# Substitutions in a nanobody against a cupin protein

The target was a mannose-6-phosphate isomerase-like protein (cupin superfamily) from Actinomycetes.

Target sequence: MNTPFLVRGANRERLTLDNRPAGIGASSAGQFVIRADGTATFDRHHHTTWEAWFIAAGFGAVAVGEHTFDVQPGDLVFTPPGVDHDITAVRGGAELRIFWITGETPDGTPPGHLHRDPVDAARHLVPAVPAPIEGAGDVR

Starting nanobody, numbered sequentially rather than by an antibody scheme: QVQLQESGGGLVQPGGSLRLSCAASGSIDSFDELGWYRQPPGKQREWVATITRDGVIDYADSVKGRFAISRDNAKNTVYLQMNDLKPEDTAVYYCNAKEGGVKSWGQGTQVTVSS

All structures and effects on binding described here were computed, not measured.

## Mutant 1: G26->D/D32->E/G100->D

In the starting binder, G26 and D32 (CDR1) had no stable contacts, while G100 (CDR3) grazed target R14 and H113.

The binder bearing these substitutions was predicted to outperform the original and became the template, the best design so far. D26 formed a salt bridge with target R12, D100 formed one with target R14 and lay against target W100, and E32 brushed target H113. Pairing acids with these arginines probably helped, although no substitution was tested alone.

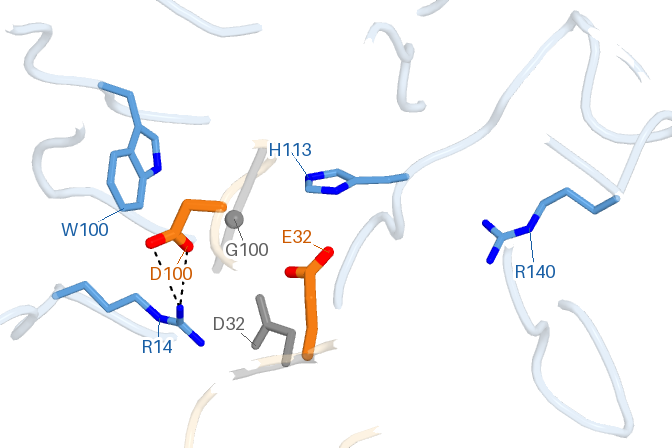
G100->D and D32->E near target R14, W100 and H113, with old side chains in gray, new ones in orange and target residues in blue. Only one of the repeated predictions is pictured each time, with dashes for its possible hydrogen bonds; only those that persist from model to model count as bonds in the text.

## Mutant 2: S30->W/K103->Q

S30 (CDR1) hydrogen-bonded to target R12. K103 (CDR3) paired with the target T41 backbone and rested on target D43, near the like charge of target R123.

Against the target, this variant was predicted to perform on par with the template, which stayed. Q103 kept the T41 and D43 contacts, while W30 only skimmed R12. Relief of charge repulsion may have offset lost hydrogen bonds.

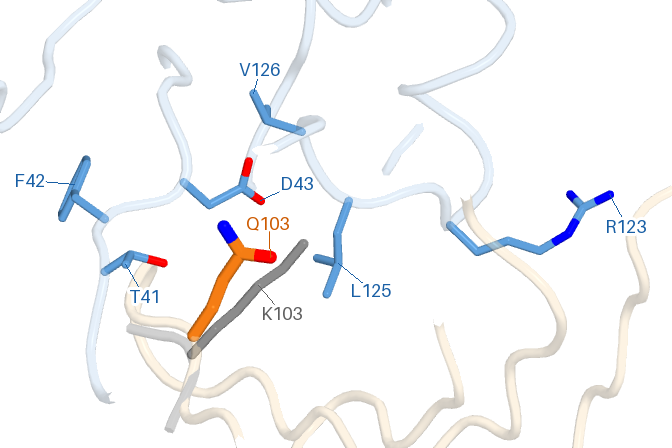
K103->Q beside target T41, F42, D43 and R123.

## Mutant 3: D26->G/K98->D

D26 formed a salt bridge with target R12. K98 (CDR3) formed one with target D43 and hydrogen-bonded to target H124.

The variant kept its predicted affinity, and the template stood. G26 lost contact, and D98 placed a like charge beside D43. The contacts did not explain this tolerance, but neither bridge seemed essential.

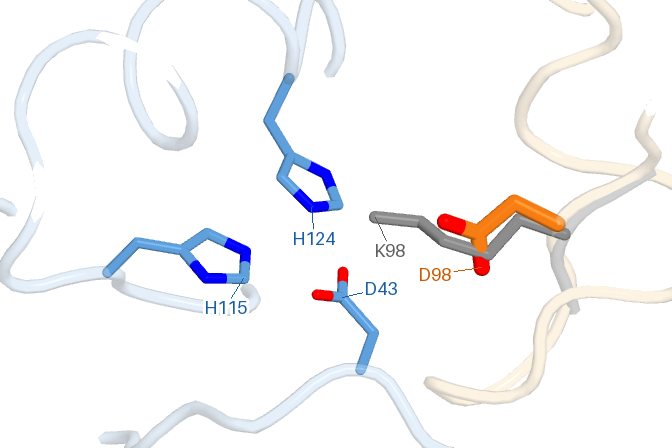
K98->D near target D43, H115 and H124.

## Mutant 4: D58->S/E99->V/D100->E/G101->E

D58 (CDR2) lay against target L125. In CDR3, E99 and D100 formed salt bridges with target R14, and G101 paired with the target D43 backbone.

With these substitutions in place, the modelled binder plausibly bound worse than the template. E100 kept its bridge, but V99 lost it and S58 made no stable contact. E101 reached target F32, F42 and H45 while approaching target E51, so repulsion may have added to the losses.

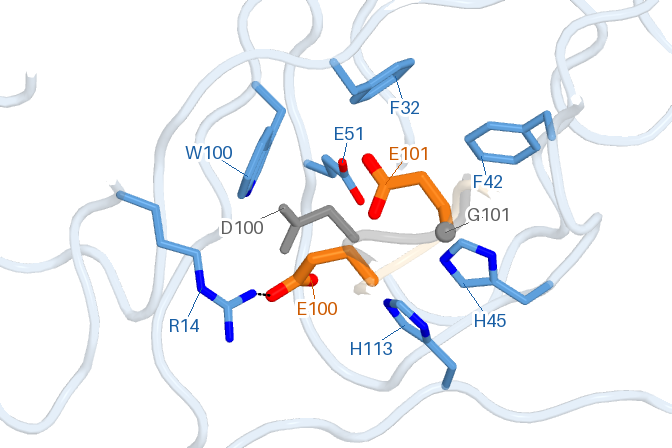
G101->E and D100->E among target R14, F32, F42, H45 and E51.

## Mutant 5: S30->G/E33->D

In CDR1, S30 hydrogen-bonded to target R12 and E33 to target H124.

The binder bearing this pair was predicted to perform like the template, which was retained. G30 merely grazed target R14, and the shorter D33 hardly reached H124. The lost hydrogen bonds apparently contributed little.

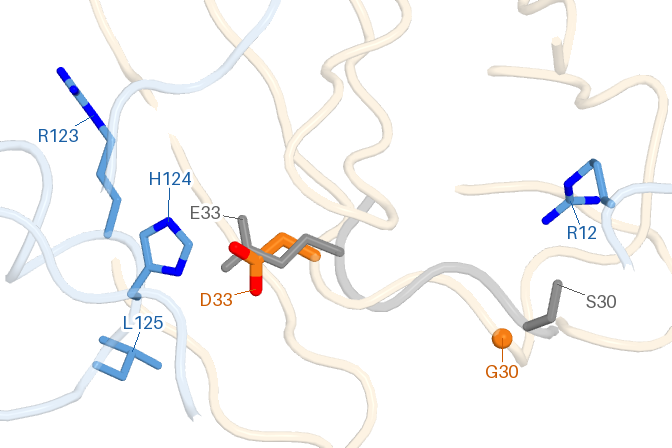
E33->D and S30->G with target R12, R123 and H124.

## Mutant 6: S30->W/I57->T/K103->Q

S30 bonded to target R12, I57 (CDR2) brushed target L125, and K103 contacted target T41 and D43.

Against the target, the variant's computed performance matched the template's, so nothing was carried forward. W30 leaned on target R12 and R14, Q103 kept the lysine's contacts, and T57 made none. Comparison with mutant 2 suggested that I57->T was roughly neutral.

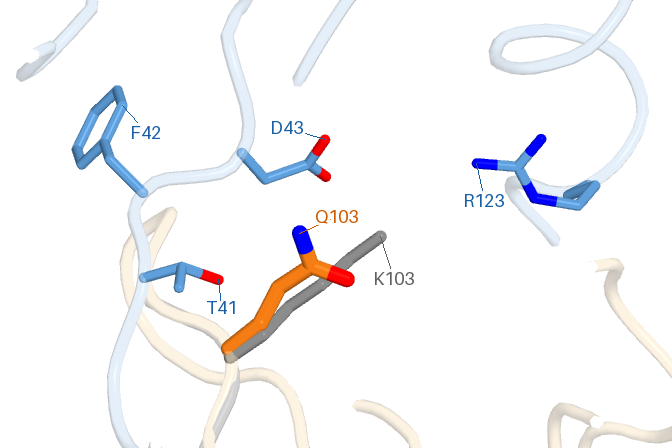
K103->Q with target T41, F42, D43 and R123.

## Mutant 7: E33->K/T50->V/D58->F/D100->E

E33 bonded to target H124, and T50 (CDR2) skimmed target R123. D58 touched target L125, while D100 engaged target R14 and W100.

The variant lost much of its predicted affinity and was dropped. It could not be placed reliably on the target, leaving no contacts to interpret. A lysine at 33, near target R123, was one possible cause.

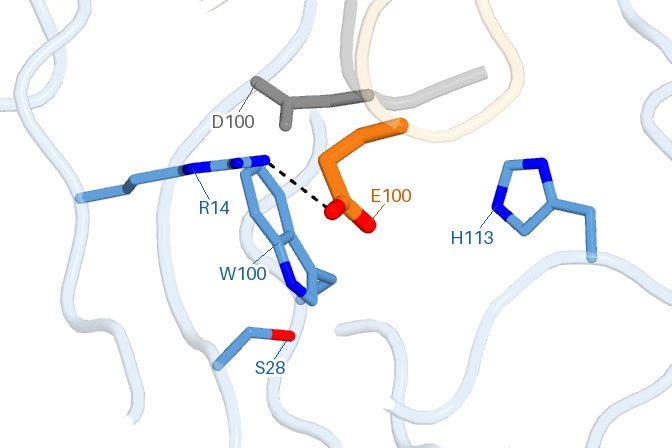
D100->E with target R14, W100 and H113.

## Mutant 8: S30->W/T52->S/D58->N/K103->Q

S30 bonded to target R12, T52 and D58 (CDR2) rested on target L125, and K103 contacted target T41 and D43.

With this set in place, the modelled binder plausibly bound better, and it became the template. N58 hydrogen-bonded to the target R123 backbone, Q103 added bonds to T41 and the target F42 backbone, and E33 formed a salt bridge with R123. W30 lay on R12, while S52 lost contact. Since S30->W/K103->Q had been neutral, the gain probably required one or both CDR2 substitutions.

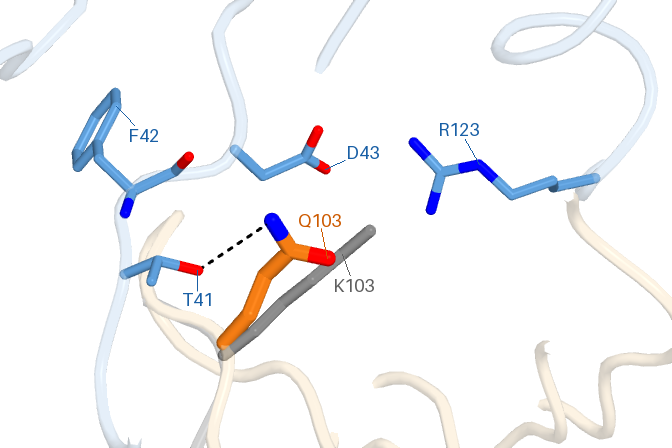
K103->Q alongside target T41, F42, D43 and R123.

## Mutant 9: F31->V/V56->S/I57->T/Q103->F

F31 (CDR1) grazed target R12. In CDR2, V56 touched target L125 and I57 had no steady partner. Q103 bonded to target T41 and F42 and rested on target D43.

The binder bearing these substitutions was predicted to outperform the template and replaced it. F103 kept the T41 backbone pairing and lay against D43 and target H124, while V31, S56 and T57 touched little or nothing. The aromatic ring may have outweighed the glutamine's hydrogen bonds, though its effect was not isolated.

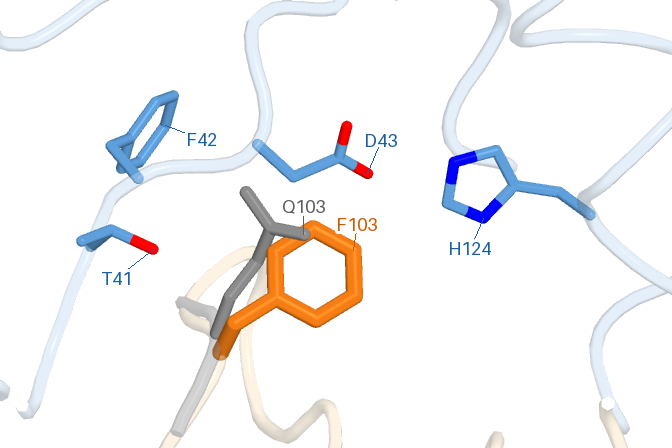
Q103->F beside target T41, D43 and H124.

## Mutant 10: D26->Y/K98->N/D100->Y/V102->L

D26, K98 and D100 formed salt bridges with target R12, D43 and R14, respectively. V102 (CDR3) nestled among target F32, I34, A40 and F42.

Against the target, this variant was predicted to perform far worse than the template. The bridges vanished, although Y26 still touched R12 and N98 bonded to D43. Y100 made only glancing contacts, and L102 retained only F32. Because mutant 3 had tolerated changes at 26 and 98, poor fit at 100 or 102 seemed likelier to blame.

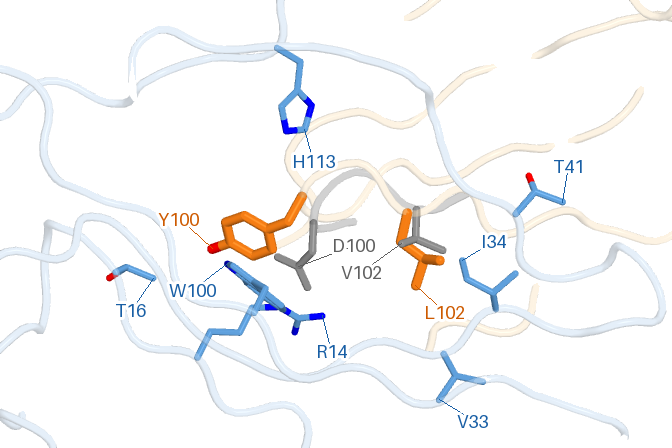
V102->L and D100->Y near target R14, I34, T41 and W100.

## Mutant 11: T50->L/D100->L/F103->S

T50 brushed target R123, D100 engaged target R14 and W100, and F103 lay against target D43 and H124.

The variant lost predicted affinity and was set aside. L50 leaned on R123, and S103 bonded to D43 but gave up H124. L100 touched R14, W100 and target H113 without a salt bridge, and E99 also lost its bridge to R14. The added hydrophobic contact apparently could not replace these interactions.

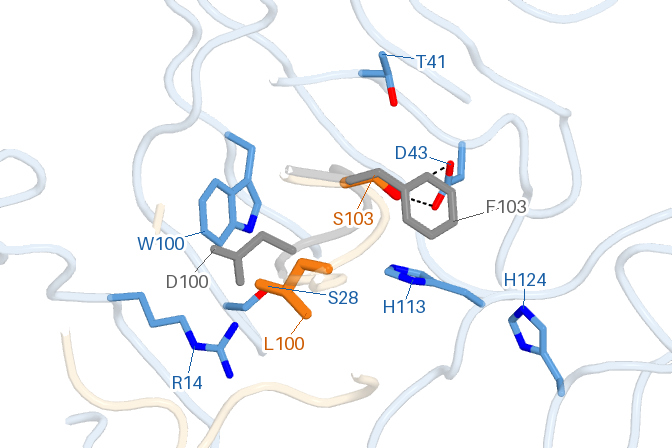
D100->L and F103->S with target R14, D43, W100 and H124.

## Mutant 12: R53->N/G101->L

R53 (CDR2) had no stable contact, and G101 paired with the target D43 backbone.

With this pair in place, the modelled binder plausibly bound far worse than the template. N53 remained unengaged. L101 kept the backbone bond and pressed on target H45, but the binder shifted and E99 lost its bridge to target R14. Together with mutant 4, this suggested little room for a side chain at 101.

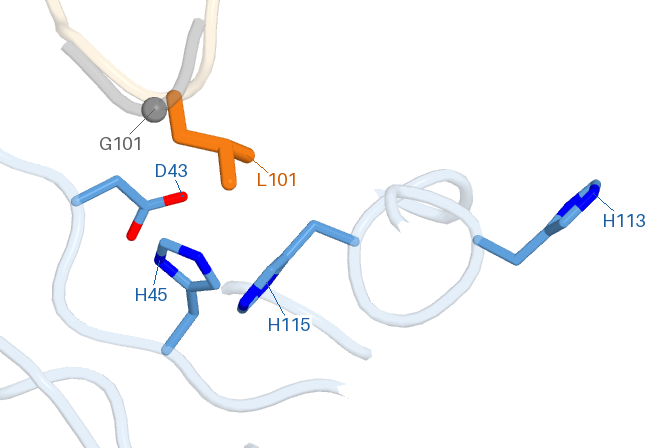
G101->L near target D43, H45 and H113.

## Mutant 13: D26->K/E33->F

D26 formed a salt bridge with target R12, while E33 rested on and bonded to target H124.

The binder bearing this pair was predicted to underperform the template. F33 lay against H124 and target L125, but K26 put a positive charge beside R12, and the S27 backbone bond to that arginine disappeared. Since glycine had been tolerated at 26, repulsion was a likelier cause than the missing bridge, though F33 may have contributed.

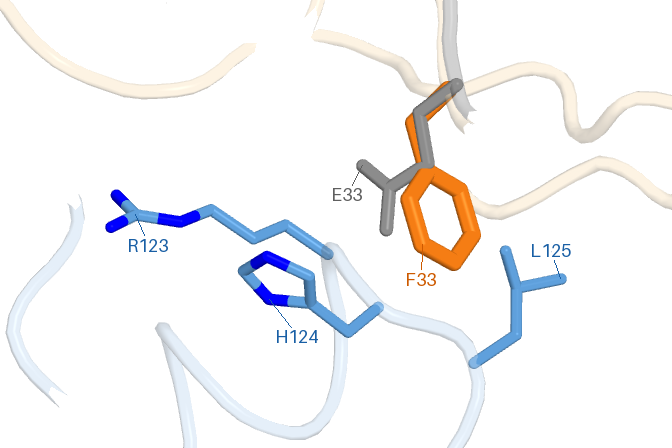
E33->F beside target R123, H124 and L125.

## Mutant 14: E33->N/N58->V

E33 bonded to target H124, and N58 to the target A122 backbone.

Against the target, this variant was predicted to perform better and became the template. N33 bonded to the target L125 backbone, and both N33 and V58 lay against that leucine. W30 also reached target A131, and E32 bonded to target H113. The pair probably seated the binder more snugly around L125.

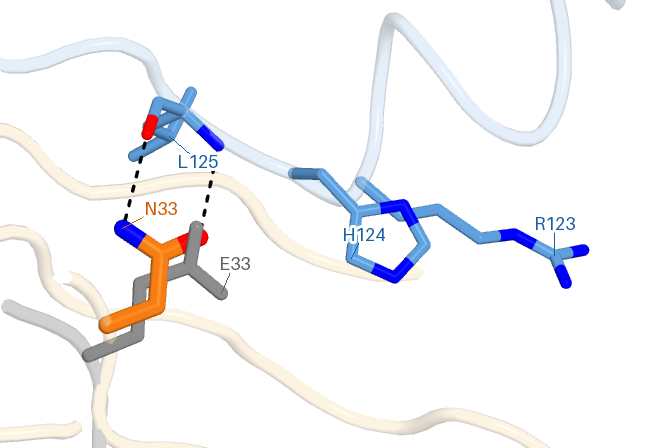
E33->N with target R123, H124 and L125.

## Mutant 15: D26->G/W30->D/E32->D/N33->K

In CDR1, D26 paired with target R12, W30 touched target A131, E32 engaged target H113 and P127, and N33 held target L125.

The variant's predicted affinity fell sharply, so the template stayed. G26, D30 and D32 touched little or nothing. K33 formed a salt bridge with target D138, but the binder moved, and CDR2 lost contacts with L125 and P127. The new bridge apparently could not compensate.

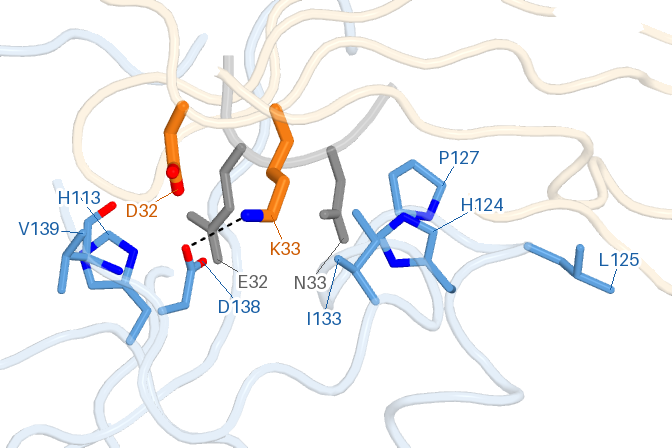
N33->K and E32->D near target H113, L125, P127 and D138.

## Mutant 16: S27->H/D29->L/S56->D/D100->N

In CDR1, the S27 backbone bonded to target R12, and D29 skimmed target P132 and A136. S56 grazed target L125, and D100 engaged target R14 and W100.

With these substitutions in place, the modelled binder plausibly bound worse than the template. H27 and D56 kept the old contacts, while L29 made none. N100 still touched W100 but offered R14 only a hydrogen bond. Losing the charge may have mattered, as may lost contacts of binder W30, E32 and R53.

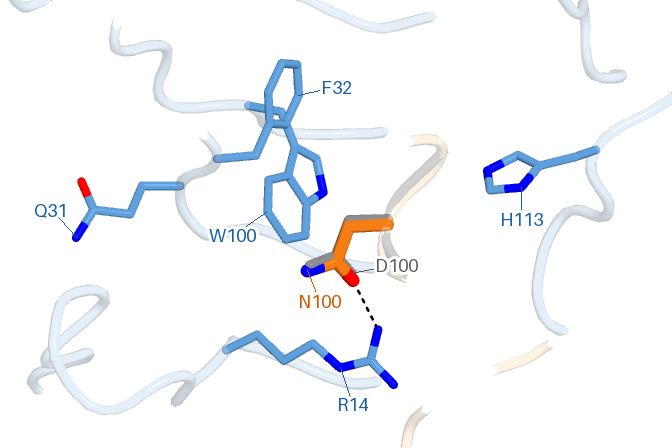
D100->N beside target R14, W100 and H113.

## What the predictions favored

The best design was mutant 14, which built on mutants 1, 8 and 9 and was predicted to bind far better than the starting nanobody.

Final sequence: QVQLQESGGGLVQPGGSLRLSCAASDSIDWVENLGWYRQPPGKQREWVATISRDGSTVYADSVKGRFAISRDNAKNTVYLQMNDLKPEDTAVYYCNAKEDGVFSWGQGTQVTVSS

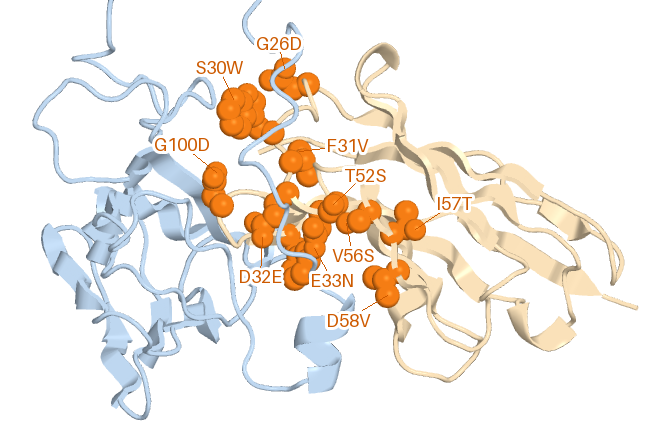
The whole final complex, with the target in pale blue, the binder in pale orange and side chains that differ from the start as orange spheres.

The predictions favored acids facing target R12 and R14, supplied by binder D26, E99 and D100, although D26 appeared dispensable. Every mutant that replaced D100 fared worse, always alongside other substitutions.

Binder G101, F103 and W105 paired backbone to backbone with target D43, T41 and T39. This stretch favored glycine at 101, a compact valine at 102 against target F32, I34, A40 and F42, and an aromatic ring at 103 reaching target H124.

Around target L125, the predictions favored a neutral hydrogen-bonding residue at 33 and a small hydrophobic one at 58. Binder W30, E32, R53 and D54 extended the interface along target P127 to P132.

The features to avoid, each inferred from combined substitutions, were lysine at 26 or 33, bulk at 101 or 102, and loss of the acids beside target R14.